# Fitting a minibinder to an ankyrin repeat protein

A surface rich in leucines and aromatic rings, interspersed with arginines, poses a mixed chemical problem. A binder must cover the nonpolar side chains closely while leaving charges and exposed backbone groups either in water or paired with a polar partner. Here that surface belonged to a bacterial ankyrin repeat domain-containing protein, and the binder was a helical miniprotein of 80 residues. All structures and binding outcomes described here were predicted by computation, and none came from an experiment.

Target sequence: MSAGDWKEFYRAADEGNFELVKLHISRGVNPNYQHPEIQMTALVTAIENGHSEIAVYLLENGARADLESYFHQRTPLQSALKKRDLRVLQALSARGVRPAWWKRLFL

Starting binder: EEKEWLELFEGMEPKEFSEVIKILFGKPFEEEAKKNPETAKKYAALLKSAKSDEKFKKVFLLIFKYAFGEVSLEEVEAAQ

A model of the two together, with the target as the first chain:
Amino acid sequence: MSAGDWKEFYRAADEGNFELVKLHISRGVNPNYQHPEIQMTALVTAIENGHSEIAVYLLENGARADLESYFHQRTPLQSALKKRDLRVLQALSARGVRPAWWKRLFL
Amino acid sequence: EEKEWLELFEGMEPKEFSEVIKILFGKPFEEEAKKNPETAKKYAALLKSAKSDEKFKKVFLLIFKYAFGEVSLEEVEAAQ
């Protein structure tokens, strides 16, 4: 991972620059790297800012669907629900992502 | 954590809620009902019998609250 690449990658996901996100992934940037100050991945920030295409692309290219933001303690699933983003929600569900408490519904 | 989920769910319009729940829980809910006794089968039946998105959301949220000790099973069953 090149010096400075993860910061540019994160910003590209945050701002919706899909072409730059794709470029960084092709260069081997780790999609699961967390921003050191806010503890968010590119996946979570893409979802939080409404960039559904980038979020789905990241999931298709190695972003872990279950990592949570430390600062907000919010998973990609919770972020997708907050944003009402059914496209991302379907992509997460297809990968088996469920709330940690879901089995508790059955006692 | 479960309160955060409850707040997210309570803020959804009933149609949106139904779609979200079907995406997240459809097959897993049915599969878990097979593993667990009569109570789990009652939940599945109650949810399937809900004829509107409004009733579906109401019943699901009561089941959610029951699972976390906030309401009684009788309250869930009375929702029909």
């Amino acid at each position: 991972m090149s010096a400075g690449d993860w910061k540019e990658f994160y910003r590209a996901a945050d701002e919706g620059n899909f072409e730059l996100v794709k470029l960084h992934i092709s260069r081997g940037v780790n999609p699961n790297y967390q921003h050191p100050e806010i503890q968010m991945t590119a996946l979570v920030t893409a979802i939080e800012n409404g960039h559904s295409e980038i979020a789905v692309y990241l999931l298709e290219n190695g972003a872990r669907a279950d990592l949570e933001s430390y600062f907000h303690q919010r998973t990609p699933l919770q972020s997708a629900l907050k944003k009402r983003d059914l496209r991302v929600l379907q992509a997460l569900s297809a990968r088996g992502v469920r709330p940690a408490w879901w089995k508790r519904l059955f006692l | 954590e479960e309160k955060e989920w409850l707040e997210l769910f309570e803020g959804m319009e009933p149609k949106e809620f139904s779609e979200v729940i079907k995406i997240l829980f459809g097959k897993p809910f049915e599969e878990e009902a097979k593993k667990n006794p009569e109570t789990a089968k009652k939940y599945a039946a109650l949810l399937k019998s809900a004829k509107s998105d409004e009733k579906f959301k109401k019943v699901f949220l009561l089941i959610f609250k029951y699972a976390f000790g906030e309401v009684s099973l009788e309250e869930v069953e009375a929702a029909q």

At the start, binder helix 1 laid W5 across a target patch that included L81, P99 and W101. Helix 2 ran from the target's R84 past L86 and L89 to W102 and F106, while helix 4 met W101, R104 and L105. Each step added a pair of mutations to the baseline, meaning the best design so far.

## Helix 2 and the middle of the site

Step 1 introduced L24Q and F25P, and modeling suggested that the binder lost affinity for the target. Binder F25 had rested against target P99, W101 and W102, whereas proline only grazed S93. Binder position 24 traded its backbone hydrogen bond with target R98 for one with S93 and gained contact with W102, and the whole binder shifted. Proline removes the aromatic ring and tends to disrupt helices, a plausible cause, although L24Q may have contributed. Neither mutation was kept.

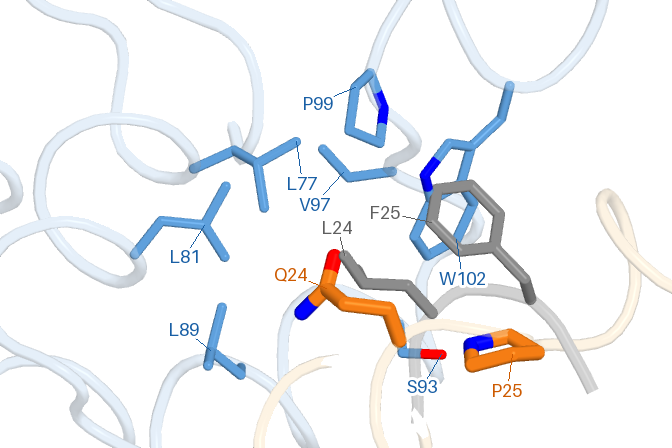
L24Q and F25P near target L81, S93, P99 and W102, with old side chains in gray, new ones in orange and target residues in blue. In every panel, a dashed line is a polar contact in that particular model; the discussion ignores those that don't recur across predictions.

When it came to E19Q and V20I in step 2, predicted binding got better. Binder E19 had only brushed target L86, but glutamine settled against it. Binder V20 had touched target L81 and L89, while the larger isoleucine touched L86 and L89. Fuller coverage of L86, a nonpolar side chain that benefits from burial, may explain the gain. Both mutations entered the baseline.

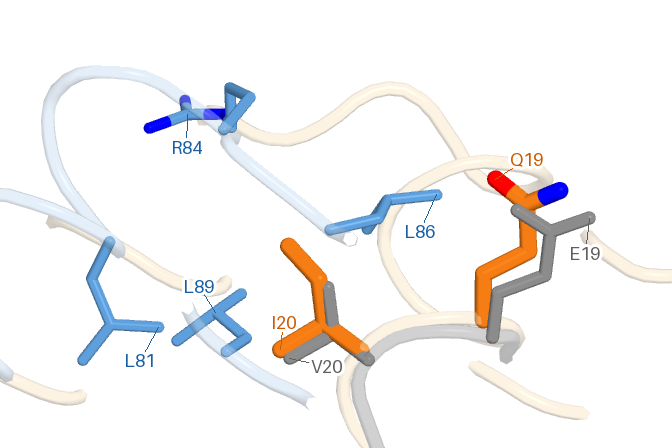
V20I and E19Q beside target L81, R84, L86 and L89.

## Helix 4 beside target R104 and L105

Following E16Y and A67Q in step 3, the binder was expected to hold the target less tightly. Binder Y16 still lay against target R84 but could not form glutamate's salt bridge. Binder Q67 kept alanine's contact with target L105 while losing both the packing and the backbone hydrogen bond with R104. Elsewhere, binder E2 gained a salt bridge to R104, but binder Y43 lost its hydrogen bond to the L105 backbone. Either mutation could have been costly, and both were discarded.

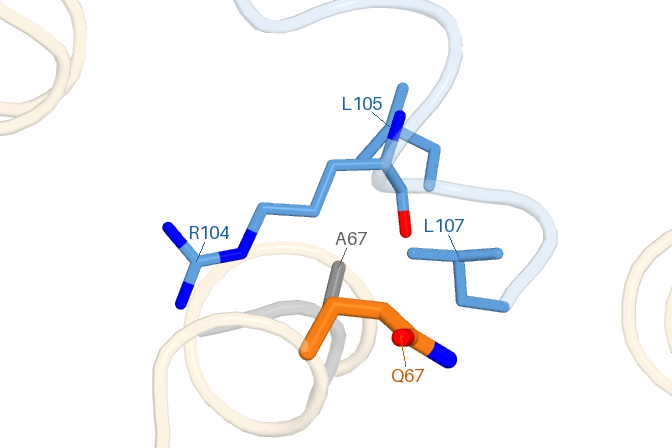
A67Q beside target R104, L105 and L107.

Given F29Y and A67Y in step 4, computed binding dropped. Binder Y29 kept the contact with target F106 and added L105. Binder Y67 still met target R104 and L105, but its backbone hydrogen bond to R104 disappeared, as did the bond from binder Y43 to L105. The added bulk apparently did not repay these polar losses, and the baseline stood.

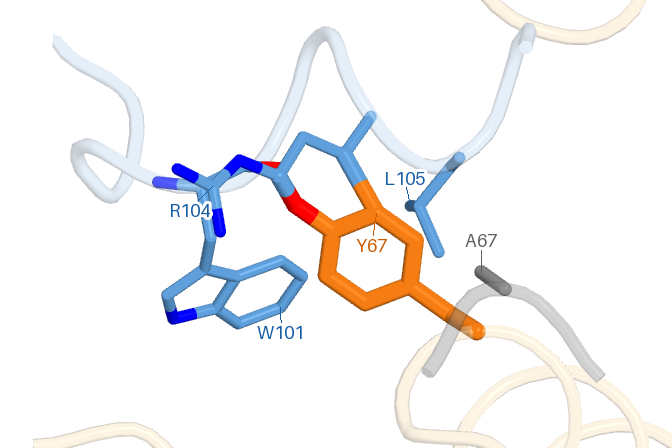
A67Y beside target W101, R104 and L105.

## Helix 2 and its neighboring helices

Step 5 evaluated I23D and P28T, and the binder was predicted to bind more weakly than the baseline. Binder I23 had nestled among target L86, L89 and Q90, with a backbone hydrogen bond to S93. Aspartate retained only a faint contact with S93. Binder position 28 went from touching target R98 and W102 to touching W102 and F106. A carboxylate is costly to bury among leucines, which made I23D the likelier culprit, though it was not tested alone. The pair was dropped.

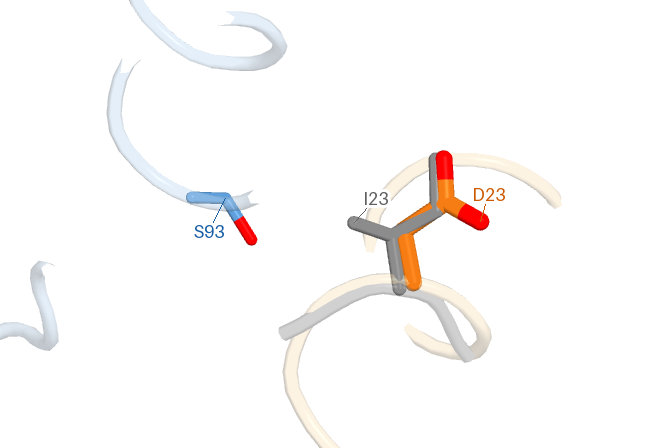
I23D near target S93, with the old binder laid onto the new pose.

Modeling suggested that, upon S18R and Q19E in step 6, the binder retained about the same affinity. Neither serine nor arginine at binder position 18 made lasting contact with the target, and the restored E19 lay against target L86 as glutamine had. This hinted that V20I had mattered more in step 2, provided S18R was not masking a loss. The baseline was unchanged.

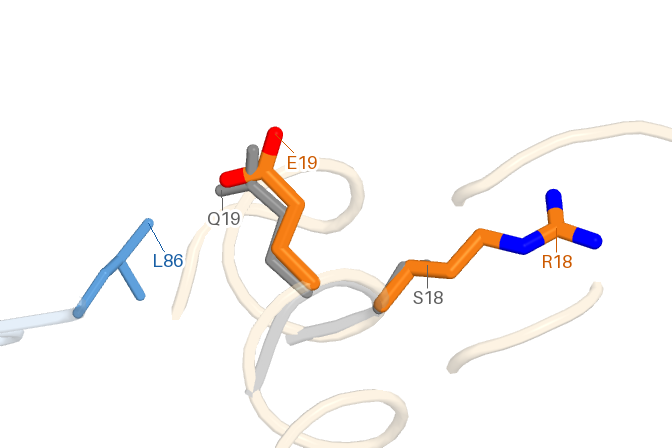
Q19E and S18R with target L86.

As for E16D and Y43R in step 7, predicted binding stayed roughly where it was. The shorter binder D16 lost the salt bridge to target R84 and scarcely reached that residue. Binder R43 hydrogen-bonded to the backbone of target L105, as tyrosine had, and also to that of L107. A loss and a gain may have canceled, or both may have been small. Neither mutation was carried forward.

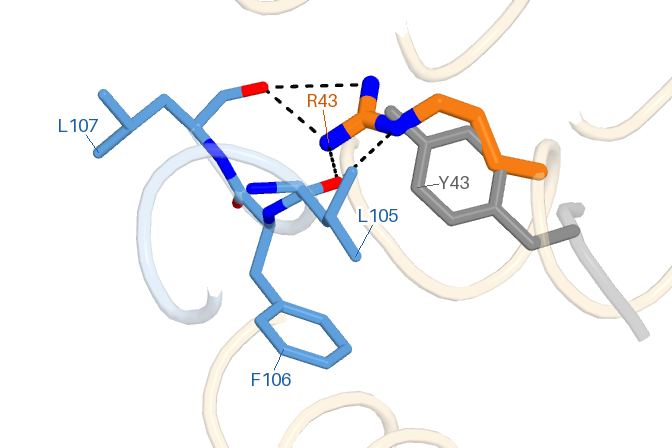
Y43R beside target L105, F106 and L107.

Following W5F and I23D in step 8, the binder was expected to bind far less tightly. Binder W5 had spanned target L77, L81, P99 and W101, while I23 had covered L86, L89 and Q90. No reliable arrangement of the new complex emerged, so its contacts could not be read. Shrinking one nonpolar anchor while putting a charge in place of another probably removed too much support at once. The pair was rejected.

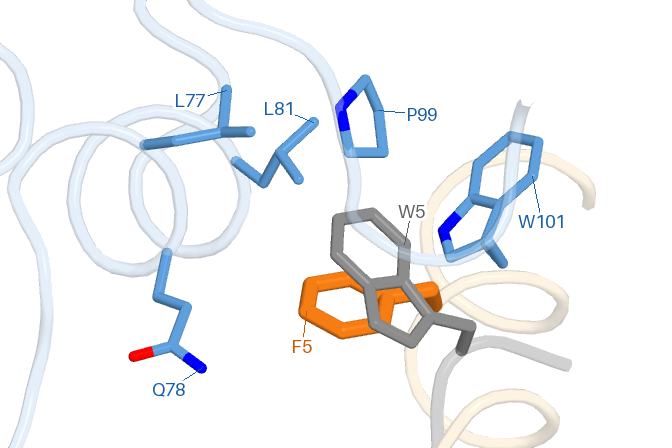
W5F with target L77, Q78, L81, P99 and W101.

Given Q19M and F29L in step 9, computed binding stayed about level. Binder M19 took over glutamine's contact with target L86, and binder L29 took over phenylalanine's contact with target F106. Position 19 thus seemed to accept charged, polar and nonpolar side chains of similar length, and position 29 did not appear to need a ring. The baseline kept Q19 and F29.

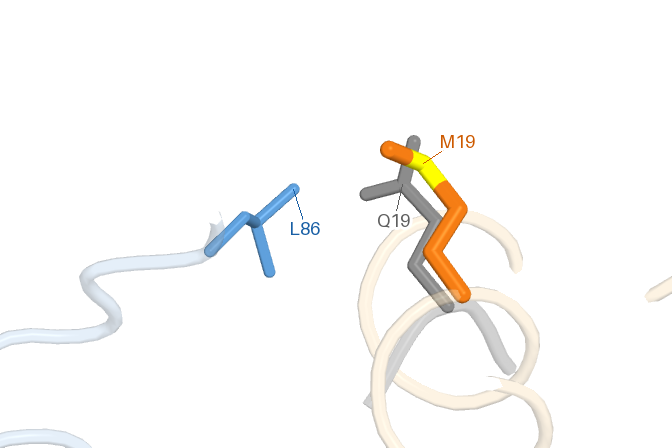
Q19M beside target L86.

## The target's C-terminal segment

Step 10 evaluated K27M and A67M, and modeled binding was weaker than for the baseline. Binder position 27 lost a glancing contact with target R98. Binder M67 preserved alanine's interactions with target R104 and L105 and added W101, yet binder Y43 again lost its bond to the L105 backbone. That loss accompanied glutamine, tyrosine and methionine at position 67, suggesting that a larger residue disturbed the local fit, although each came with a second mutation. The baseline kept K27 and A67.

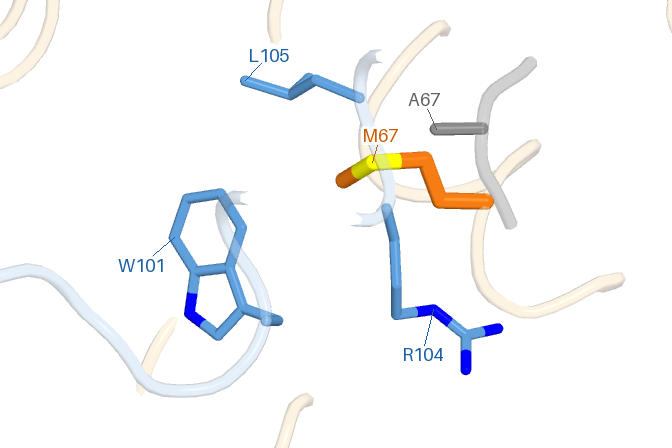
A67M beside target W101, R104 and L105.

Upon Y43K and Y66R in step 11, modeling suggested that the binder gained affinity. Binder K43 hydrogen-bonded to the backbone of target L105 and L107, where tyrosine had reached only L105. Binder position 66 had no persistent target contact before or after, and binder A67 lost its contact with L105. Positive charge may suit the backbone oxygens at the end of the target chain. Arginine at position 43 had made the same bonds without a net gain, perhaps offset by E16D, but R66 could also have helped here. Both mutations joined the baseline.

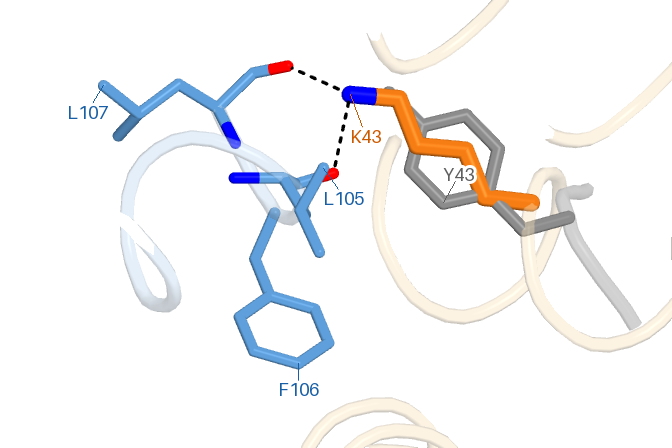
Y43K beside target L105, F106 and L107.

When it came to F25R and F68I in step 12, predicted binding got worse. Binder F25 had covered target P99, W101, W102 and L105, of which arginine kept only W102. Binder F68 had lain against target W101 and R104, while isoleucine merely skimmed R104. Helix 1 also changed partners, gaining polar contacts as its W5 left target L77 and P99. Stripping aromatic cover from around W101 was a likely cause, and neither mutation was kept.

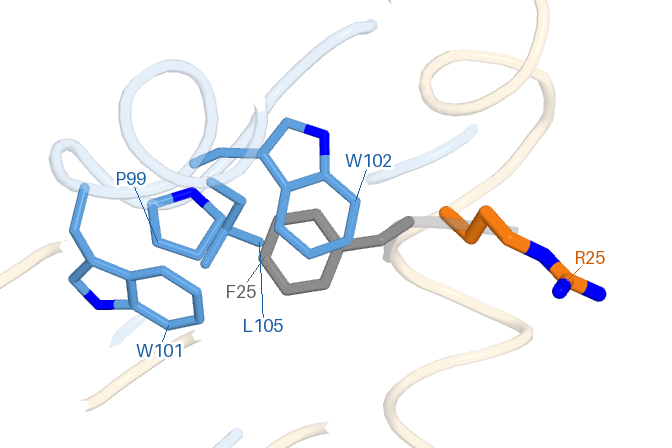
F25R beside target P99, W101, W102 and L105.

Following K34S and K42L in step 13, the binder was expected to bind more tightly. Neither lysine had engaged the target steadily. Binder S34 did not either, and L42 only grazed target L105, so the direct contacts explained little. The effect may have been indirect: binder R66 now hydrogen-bonded to the target's L107 backbone and binder A67 regained L105, although binder W5 lost L77. This design became the baseline.

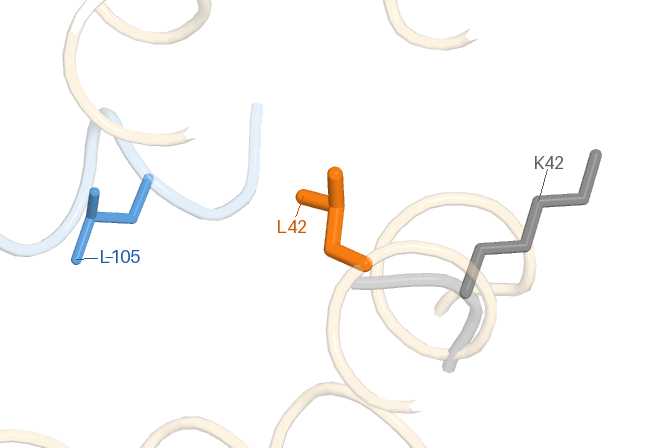
K42L near target L105.

## Around the target's aromatic residues

Given E1L and F64Y in step 14, computed binding remained about level. Binder position 1 lost its faint contacts with target A100 and W101, while neighboring E2 came to rest on W101. Binder Y64 met W101 as phenylalanine had, suggesting that an added hydroxyl was tolerated where the ring remained. The pair was not adopted.

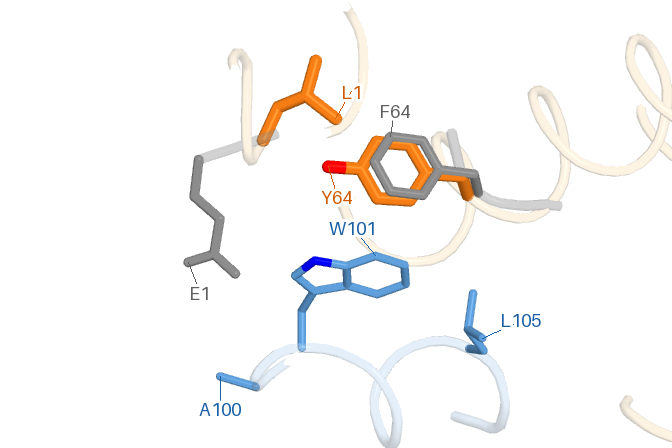
F64Y and E1L with target A100, W101 and L105.

Step 15 evaluated P28I and L42Y, and the binder was predicted to bind far more weakly than the baseline. Binder I28 touched target R98, W102 and F106 just as proline had, and position 42 still only brushed L105. Binder F60 lost contact with target L105, while residues in and just after helix 1 gained contacts with target L77 and L81. These changes did not explain so large a decline. The baseline stood.

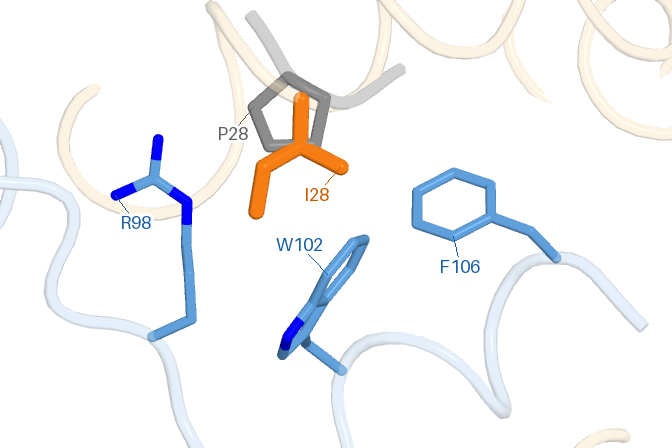
P28I beside target R98, W102 and F106.

Modeling suggested that, upon E1Q and N36Y in step 16, the binder lost a great deal of affinity. Binder N36 had hydrogen-bonded to the backbone of target F106, whereas tyrosine simply leaned on that residue. Binder position 1 exchanged marginal contacts with target A100 and W101 for one with Q78. Despite new packing elsewhere, binder P28 lost F106 and binder F60 lost L105. Replacing a compact hydrogen-bonding amide with a bulky ring may have unsettled this region, though E1Q could not be excluded. Both mutations were discarded.

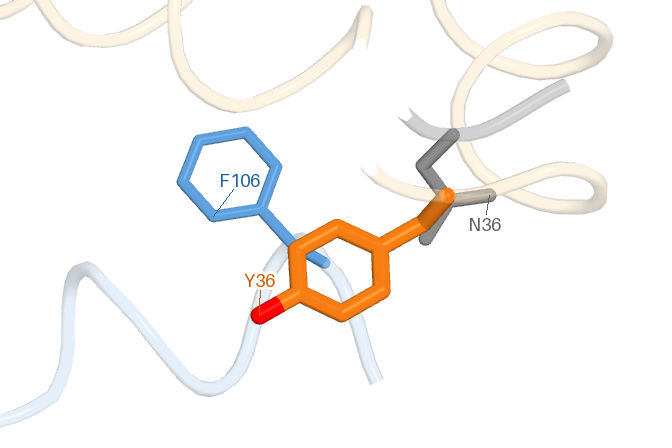
N36Y beside target F106.

## The interface as a whole

The best design was the one from step 13, carrying E19Q, V20I, K34S, K42L, Y43K and Y66R. Its predicted binding was far better than that of the starting binder, and its interface was modeled with confidence.

Final binder: EEKEWLELFEGMEPKEFSQIIKILFGKPFEEEASKNPETAKLKAALLKSAKSDEKFKKVFLLIFKRAFGEVSLEEVEAAQ

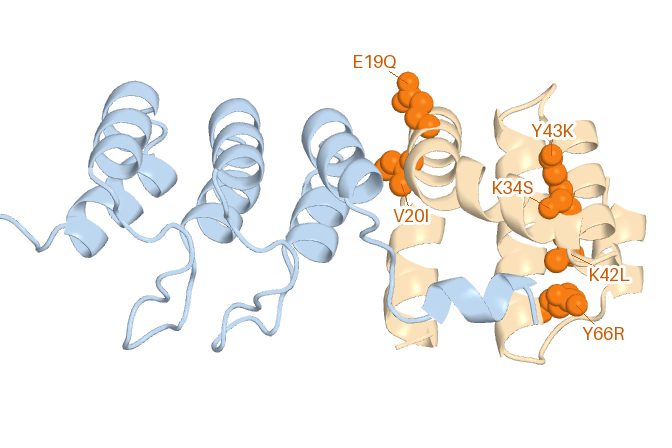
The final complex, with the target in pale blue, the binder in pale orange and side chains that differ from the start as orange spheres.

The predictions favored a nonpolar center, although the paired mutations left each position's role an inference. Aromatic binder residues W5, F9, F25, F64 and F68 surrounded target W101, and branched aliphatic residues I20 and I23 covered target L86 and L89. Compact residues were favored at binder P28, against target R98, W102 and F106, and at binder A67, beside target R104 and L105.

Around that center, the predictions favored polar partners. Binder E16 was long enough to pair with target R84, and binder N36 bonded to the F106 backbone. Basic residues at binder positions 43 and 66 appeared to suit the end of the target chain, although only R66 held a steady contact in the final model. Binder positions 19, 29 and 64 tolerated some variation.

The changes to avoid, on these predictions, were aspartate at binder position 23, loss of the rings at 25 and 68, and added bulk at 67. W5F, P28I, L42Y and N36Y also called for caution, since each belonged to a pair with a large predicted loss.